# Designing a minibinder for a Marinifilum WXG100 protein

The target is a WXG100 family type VII secretion target from Marinifilum.

Target sequence: MGMDEVHNVMNIFTQELEEFNESVKISFDDLKQNHDAVSPIWNDSMRKEYDSKWLSLEERIEQYIGSEGNSYVEVLIEKIEAIKGYLYGS

Starting binder: MSKKKKKKKKKKKKEKKELKELLKFLKEALKMIDEMAKLVKELAKVLKTNKKNKAISALAELAETVRDFFDFTEEAVEEEEEEEKKK

The two are predicted to dock like this:
Amino acid sequence: MGMDEVHNVMNIFTQELEEFNESVKISFDDLKQNHDAVSPIWNDSMRKEYDSKWLSLEERIEQYIGSEGNSYVEVLIEKIEAIKGYLYGS
Amino acid sequence: MSKKKKKKKKKKKKEKKELKELLKFLKEALKMIDEMAKLVKELAKVLKTNKKNKAISALAELAETVRDFFDFTEEAVEEEEEEEKKK
């Protein structure tokens, strides 16, 4: 694969990643609203398991939205600019 | 050795390095997406058992988003690995 093909793949993936990051944020905000609406009268052992699994998911997704997703985009953009300079003489 | 051959060899080595870095980056993204997919699946199992339809619909939207990007990323990794084998 040549450098121009690498540059093209990086551009496509970066666009898809930006769309994914926004979609994750939107979908998780909706899920969080539904989580807040979970009935207070559901209080059995399955509710405890649900709350445990929810907490794990919330922590992981918030970590992704808050730092990891944007960090990936920033690294890709930096490499795209370096390759662009190599290919087009700057 | 001519100047042209030295430039071609240096250009090819840089291209191979950037390809390897791209493949590494795609594999890290795949691991991250897979982790999120696993957590979504675990929550889905609990929700289906308890028939919480409102939360199930919202979770399905997140699951589809994560799955679609996982599939896209996995395909990109496979394509880059096949190109690396040809070199």

All structures and binding changes here are computed predictions, not observations.

## Round 1

Problem: The parent, meaning the best design so far, receives E15D and L59M. Its Glu15 touches target Gly2 and Met3, and Leu59 touches target Leu31. Characterise the predicted effect.

Solution: Unfavourable: binding suffers. No reliable pose emerges, leaving the cause unclear.

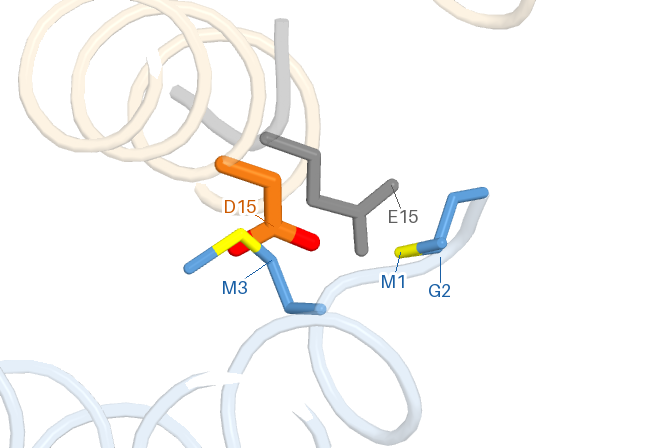
E15D near target Gly2 and Met3, with the old side chain gray, the new orange and target residues blue. The close-ups each come from a single predicted structure, whose polar contacts are dashed; a bond that most other predictions lack is treated as absent in the text.

## Round 2

Problem: Binder Glu21 forms a salt bridge with target Lys79, and loop residue Lys52 touches target Trp42. Is predicted binding worse after E21S and K52H?

Solution: Yes, far worse. The pose is uncertain, but serine's lack of charge may contribute.

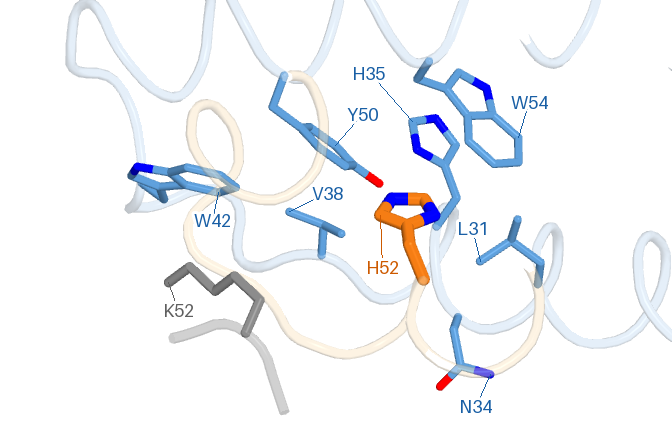
K52H near target Trp42, overlaid on the parent's pose.

## Round 3

Problem: Binder Glu28 grazes target Tyr72, while Leu39 meets target Ser56, Leu57 and Arg60. Estimate how E28Y with L39F affects binding.

Solution: It likely impairs binding greatly. No dependable pose results; either ring might crowd the interface.

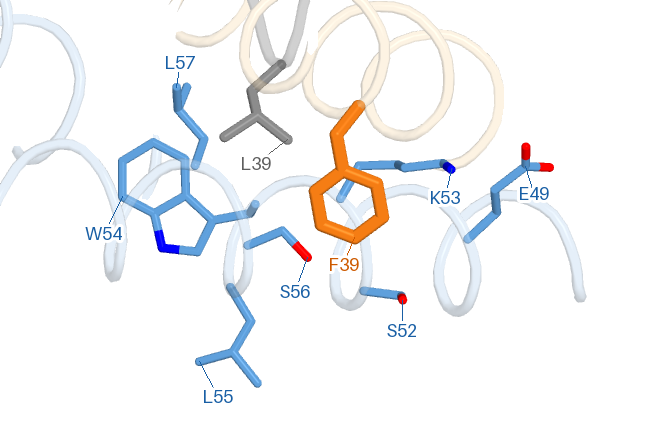
L39F near target Ser56 and Leu57, overlaid on the parent's pose.

## Round 4

Problem: Binder Leu43 rests against target Tyr50, Lys53 and Trp54, and Leu62 against target Val24 and Ser27. Categorise L43F with L62M by predicted affinity.

Solution: Affinity-reducing. Placement is uncertain, though both replacements are hydrophobic, suggesting that shape also matters.

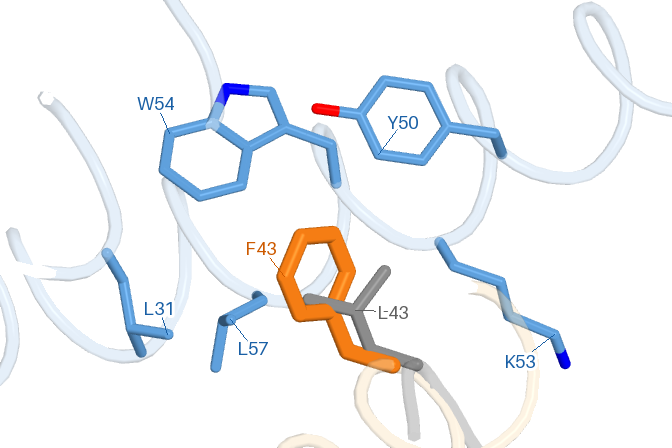
L43F near target Tyr50, Lys53 and Trp54.

## Round 5

Problem: Binder Phe69 and Phe72 both touch target Phe13 and Glu16; Phe69 also reaches Leu17 and Phe20. Characterise the predicted effect of F69Y with F72Y.

Solution: Strongly unfavourable, with no trustworthy pose. The added hydroxyls may be costly to bury in this largely hydrophobic patch.

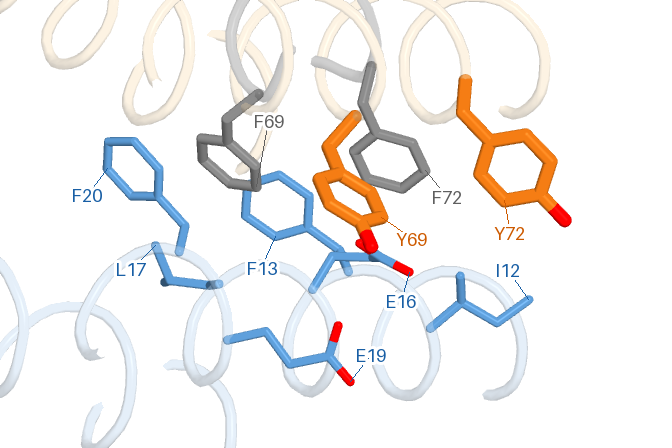
F69Y and F72Y near target Phe13, Glu16 and Phe20, overlaid on the parent's pose.

## Round 6

Problem: Binder Ala58 sits against target Asp30, Leu31 and Asn34, while Val66 skims target Phe20. Do A58N and V66F worsen predicted binding?

Solution: Yes, greatly. The pose is unresolved, but the larger side chains may lack room.

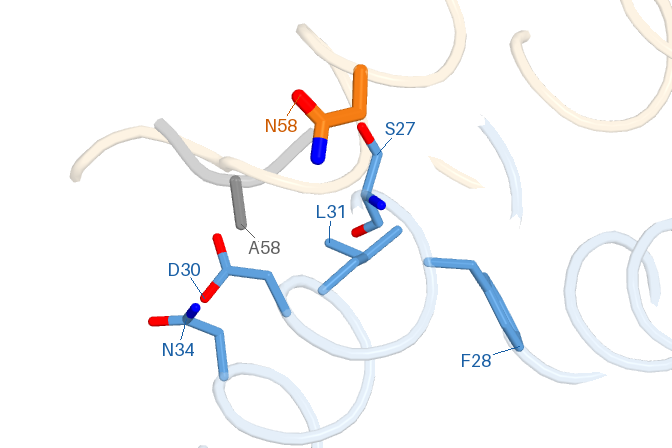
A58N near target Asp30, Leu31 and Asn34, overlaid on the parent's pose.

## Round 7

Problem: Binder Met32 touches target Tyr64 and Tyr72, and Glu42 forms a salt bridge with target Lys53. Estimate how M32S with E42D affects binding.

Solution: It likely improves binding, and this variant becomes the parent. Ser32 still touches Tyr72 and hydrogen-bonds to target Arg60 and Glu68. Asp42 touches Lys53 without the bridge. The new hydrogen bonds may help, though neither mutation is tested alone.

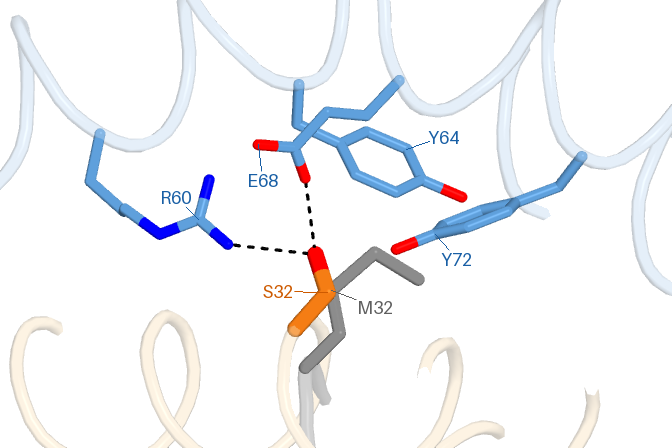
M32S near target Arg60, Tyr64, Glu68 and Tyr72.

## Round 8

Problem: Binder Lys11 touches target Tyr86, and Asp42 touches target Lys53. Categorise K11M with D42E by predicted affinity.

Solution: Strongly affinity-reducing. Met11 keeps its contact and Glu42 restores the salt bridge, so these contacts do not explain the loss.

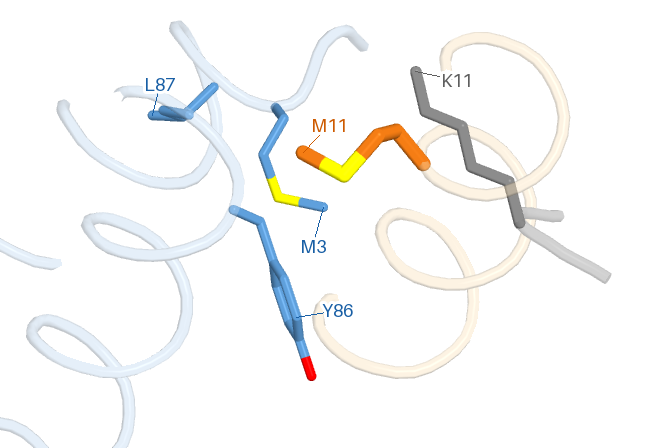
K11M near target Tyr86.

## Round 9

Problem: Binder Val40 touches target Leu57, and Phe69 spans target Phe13, Glu16, Leu17 and Phe20. Characterise the predicted effect of V40T with F69I.

Solution: Unfavourable. The binder shifts, Thr40 only grazes Leu57, and Ile69 loses Leu17 and Phe20. Reduced hydrophobic packing is a plausible cause.

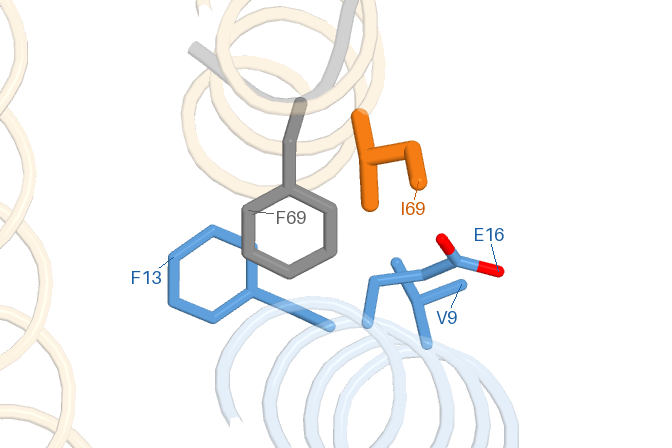
F69I near target Phe13 and Glu16, with the parent overlaid on the new pose.

## Round 10

Problem: Binder Lys11 touches target Tyr86, Thr65 meets target Phe20 and Ser23, and Asp68 has no consistent partner. Is predicted binding worse after K11R, T65I and D68N?

Solution: Yes, much worse. Without a credible pose, the three effects cannot be separated.

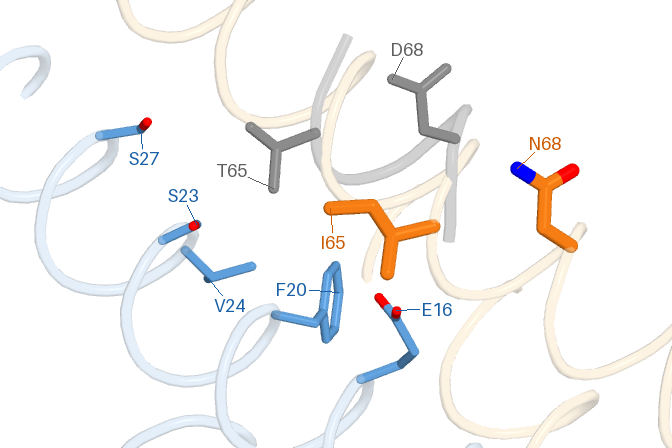
T65I and D68N near target Phe20 and Ser23, overlaid on the parent's pose.

## Round 11

Problem: Binder Lys11, Leu47 and Lys54 touch target Tyr86, Tyr50 and, faintly, Asn34, respectively. Estimate how K11Q, L47G and K54A together affect binding.

Solution: They likely impair it. The binder moves and Gln11 hydrogen-bonds to Tyr86's backbone, but Gly47 and Ala54 make no lasting contact. Glycine may cost both packing and helix stability.

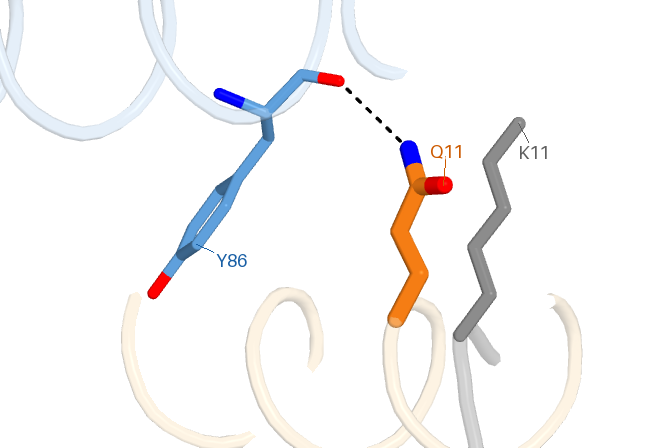
K11Q beside target Tyr86.

## Round 12

Problem: Binder Phe25 lies against target Tyr72, Val75 and Leu76, Glu35 forms a salt bridge with target Arg60, and Ala55 touches target Asn34. Categorise F25L, E35D and A55V together by predicted affinity.

Solution: Affinity-enhancing, so all three carry forward. Leu25 keeps the same partners, Asp35 keeps the bridge and adds packing against Arg60, and Val55 grazes target Ser27. The pose shifts, perhaps because the smaller residues at 25 and 35 let the first helix settle differently.

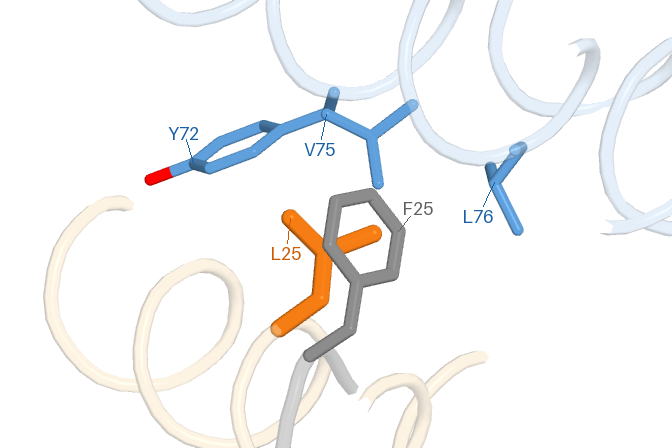
F25L near target Tyr72, Val75 and Leu76.

## Round 13

Problem: Binder Leu39 meets target Ser56, Leu57 and Arg60, while Thr65 now touches target Phe13. Characterise the predicted effect of L39A with T65I.

Solution: Favourable, giving a new parent. The binder repositions, Ala39 touches only Leu57, and Ile65 meets target Phe20 and Ser23. Alanine may relieve crowding while isoleucine suits the aromatic ring. T65I also appears in round 10's predicted loss, so its value may depend on the accompanying mutations.

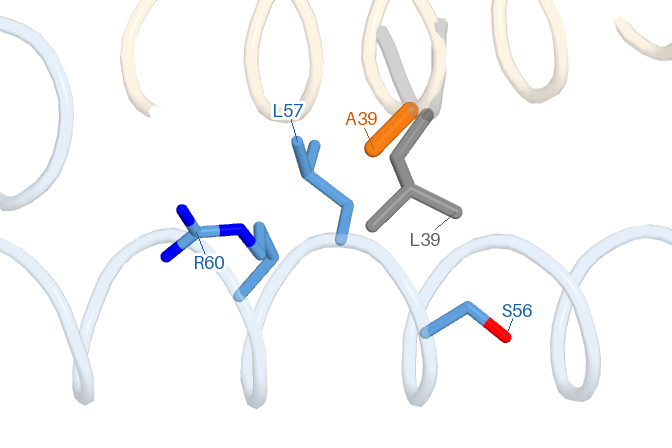
L39A near target Ser56, Leu57 and Arg60.

## Round 14

Problem: Binder Ala29 touches target Tyr72, and Lys54 brushes target Asn34. Do A29V and K54G worsen predicted binding?

Solution: Yes. Val29 keeps Tyr72 and Gly54 skims target Ser27, but the pose changes and binder Met36 loses target Phe20. Both replacements favour helices less, which may contribute.

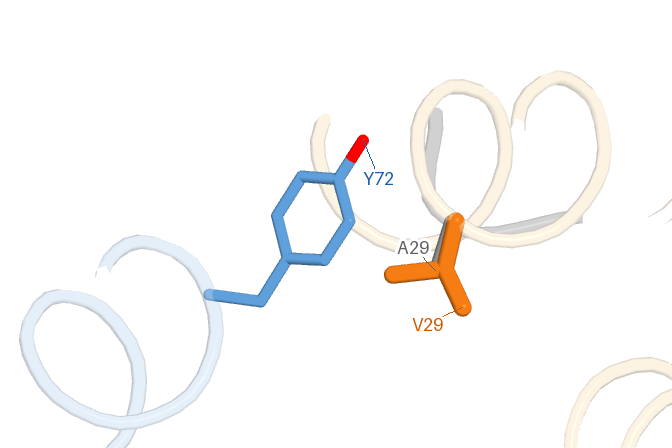
A29V beside target Tyr72.

## Round 15

Problem: Binder Glu21 forms a salt bridge with target Lys79, while loop residue Asn50 has no stable partner. Estimate how E21D with N50A affects binding.

Solution: It likely impairs binding severely. Asp21 keeps the bridge and Ala50 remains unengaged, so local contacts explain little. A shift that separates binder Leu22 and Met36 from target Val9 and Phe20, respectively, may matter.

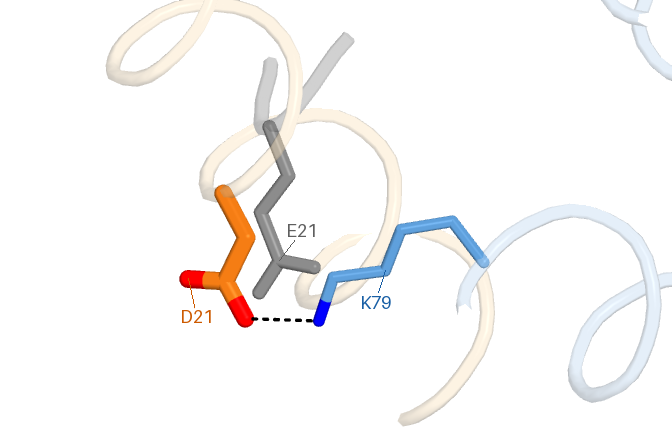
E21D beside target Lys79.

## Round 16

Problem: Binder Leu47 touches target Tyr50. Leu62 meets target Val24 and Ser27, with a backbone hydrogen bond to the latter. Categorise L47I with L62Q by predicted affinity.

Solution: Strongly affinity-reducing. Ile47 keeps Tyr50, but in the altered pose Gln62 trades both partners for target Phe20. As with methionine earlier, a longer, flexible side chain may fit worse than leucine.

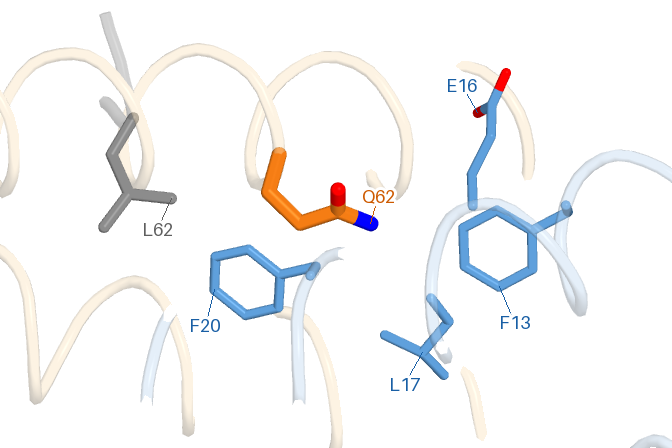
L62Q near target Phe20, with the parent overlaid on the new pose.

## Round 17

Problem: Binder Glu28 makes a backbone hydrogen bond with target Tyr72, and Lys54 brushes target Asn34. Characterise the predicted effect of E28D with K54G.

Solution: Strongly unfavourable. Asp28 keeps the bond and adds packing, while Gly54 has no regular partner. The binder shifts, losing contacts with target Met3, Val9 and Phe20. Weakened helices are one possible cause.

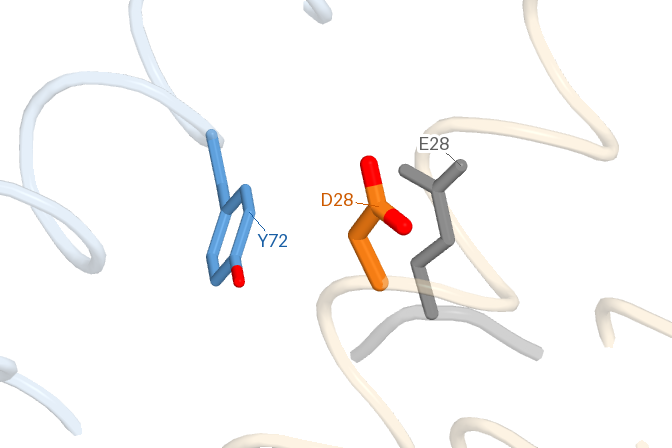
E28D beside target Tyr72.

## What this target wants

The best design comes from round 13 and carries F25L, M32S, E35D, L39A, E42D, A55V and T65I. It is predicted to bind far better than the start, with a confidently modelled interface.

Final binder: MSKKKKKKKKKKKKEKKELKELLKLLKEALKSIDDMAKAVKDLAKVLKTNKKNKVISALAELAEIVRDFFDFTEEAVEEEEEEEKKK

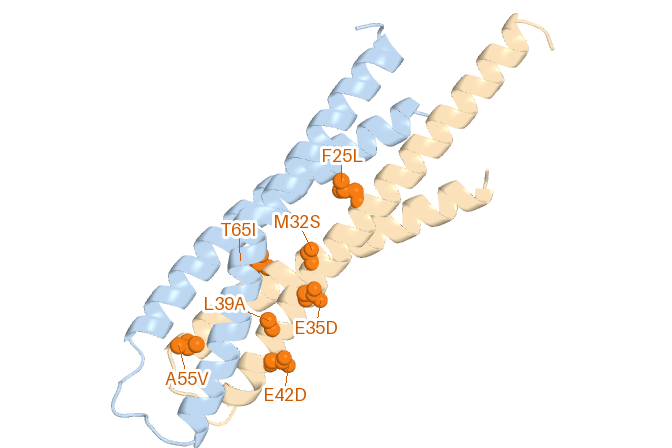
The final complex, with the target pale blue, the binder pale orange and side chains differing from the start as orange spheres.

The predictions favour a broad hydrophobic face across two binder helices. Leu26, Met36, Ile65, Phe69 and Phe72 cover the patch around target Phe13 and Phe20. Leucines suit binder positions 25, against target Val75 and Leu76; 43 and 47, against target Tyr50; and 62, against target Val24.

Small residues are favoured at binder positions 29, 39 and 58. Polar contacts complete the interface: binder Ser32 hydrogen-bonds to target Arg60 and Glu68, Asp35 rests against Arg60, and Glu21 pairs with target Lys79.

The predictions discourage large rings at binder positions 39, 43 and 66, tyrosines at 69 and 72, glycine within the helices, and replacing Lys11, Glu21 or Leu62. Because every round combines mutations, these preferences remain inferences.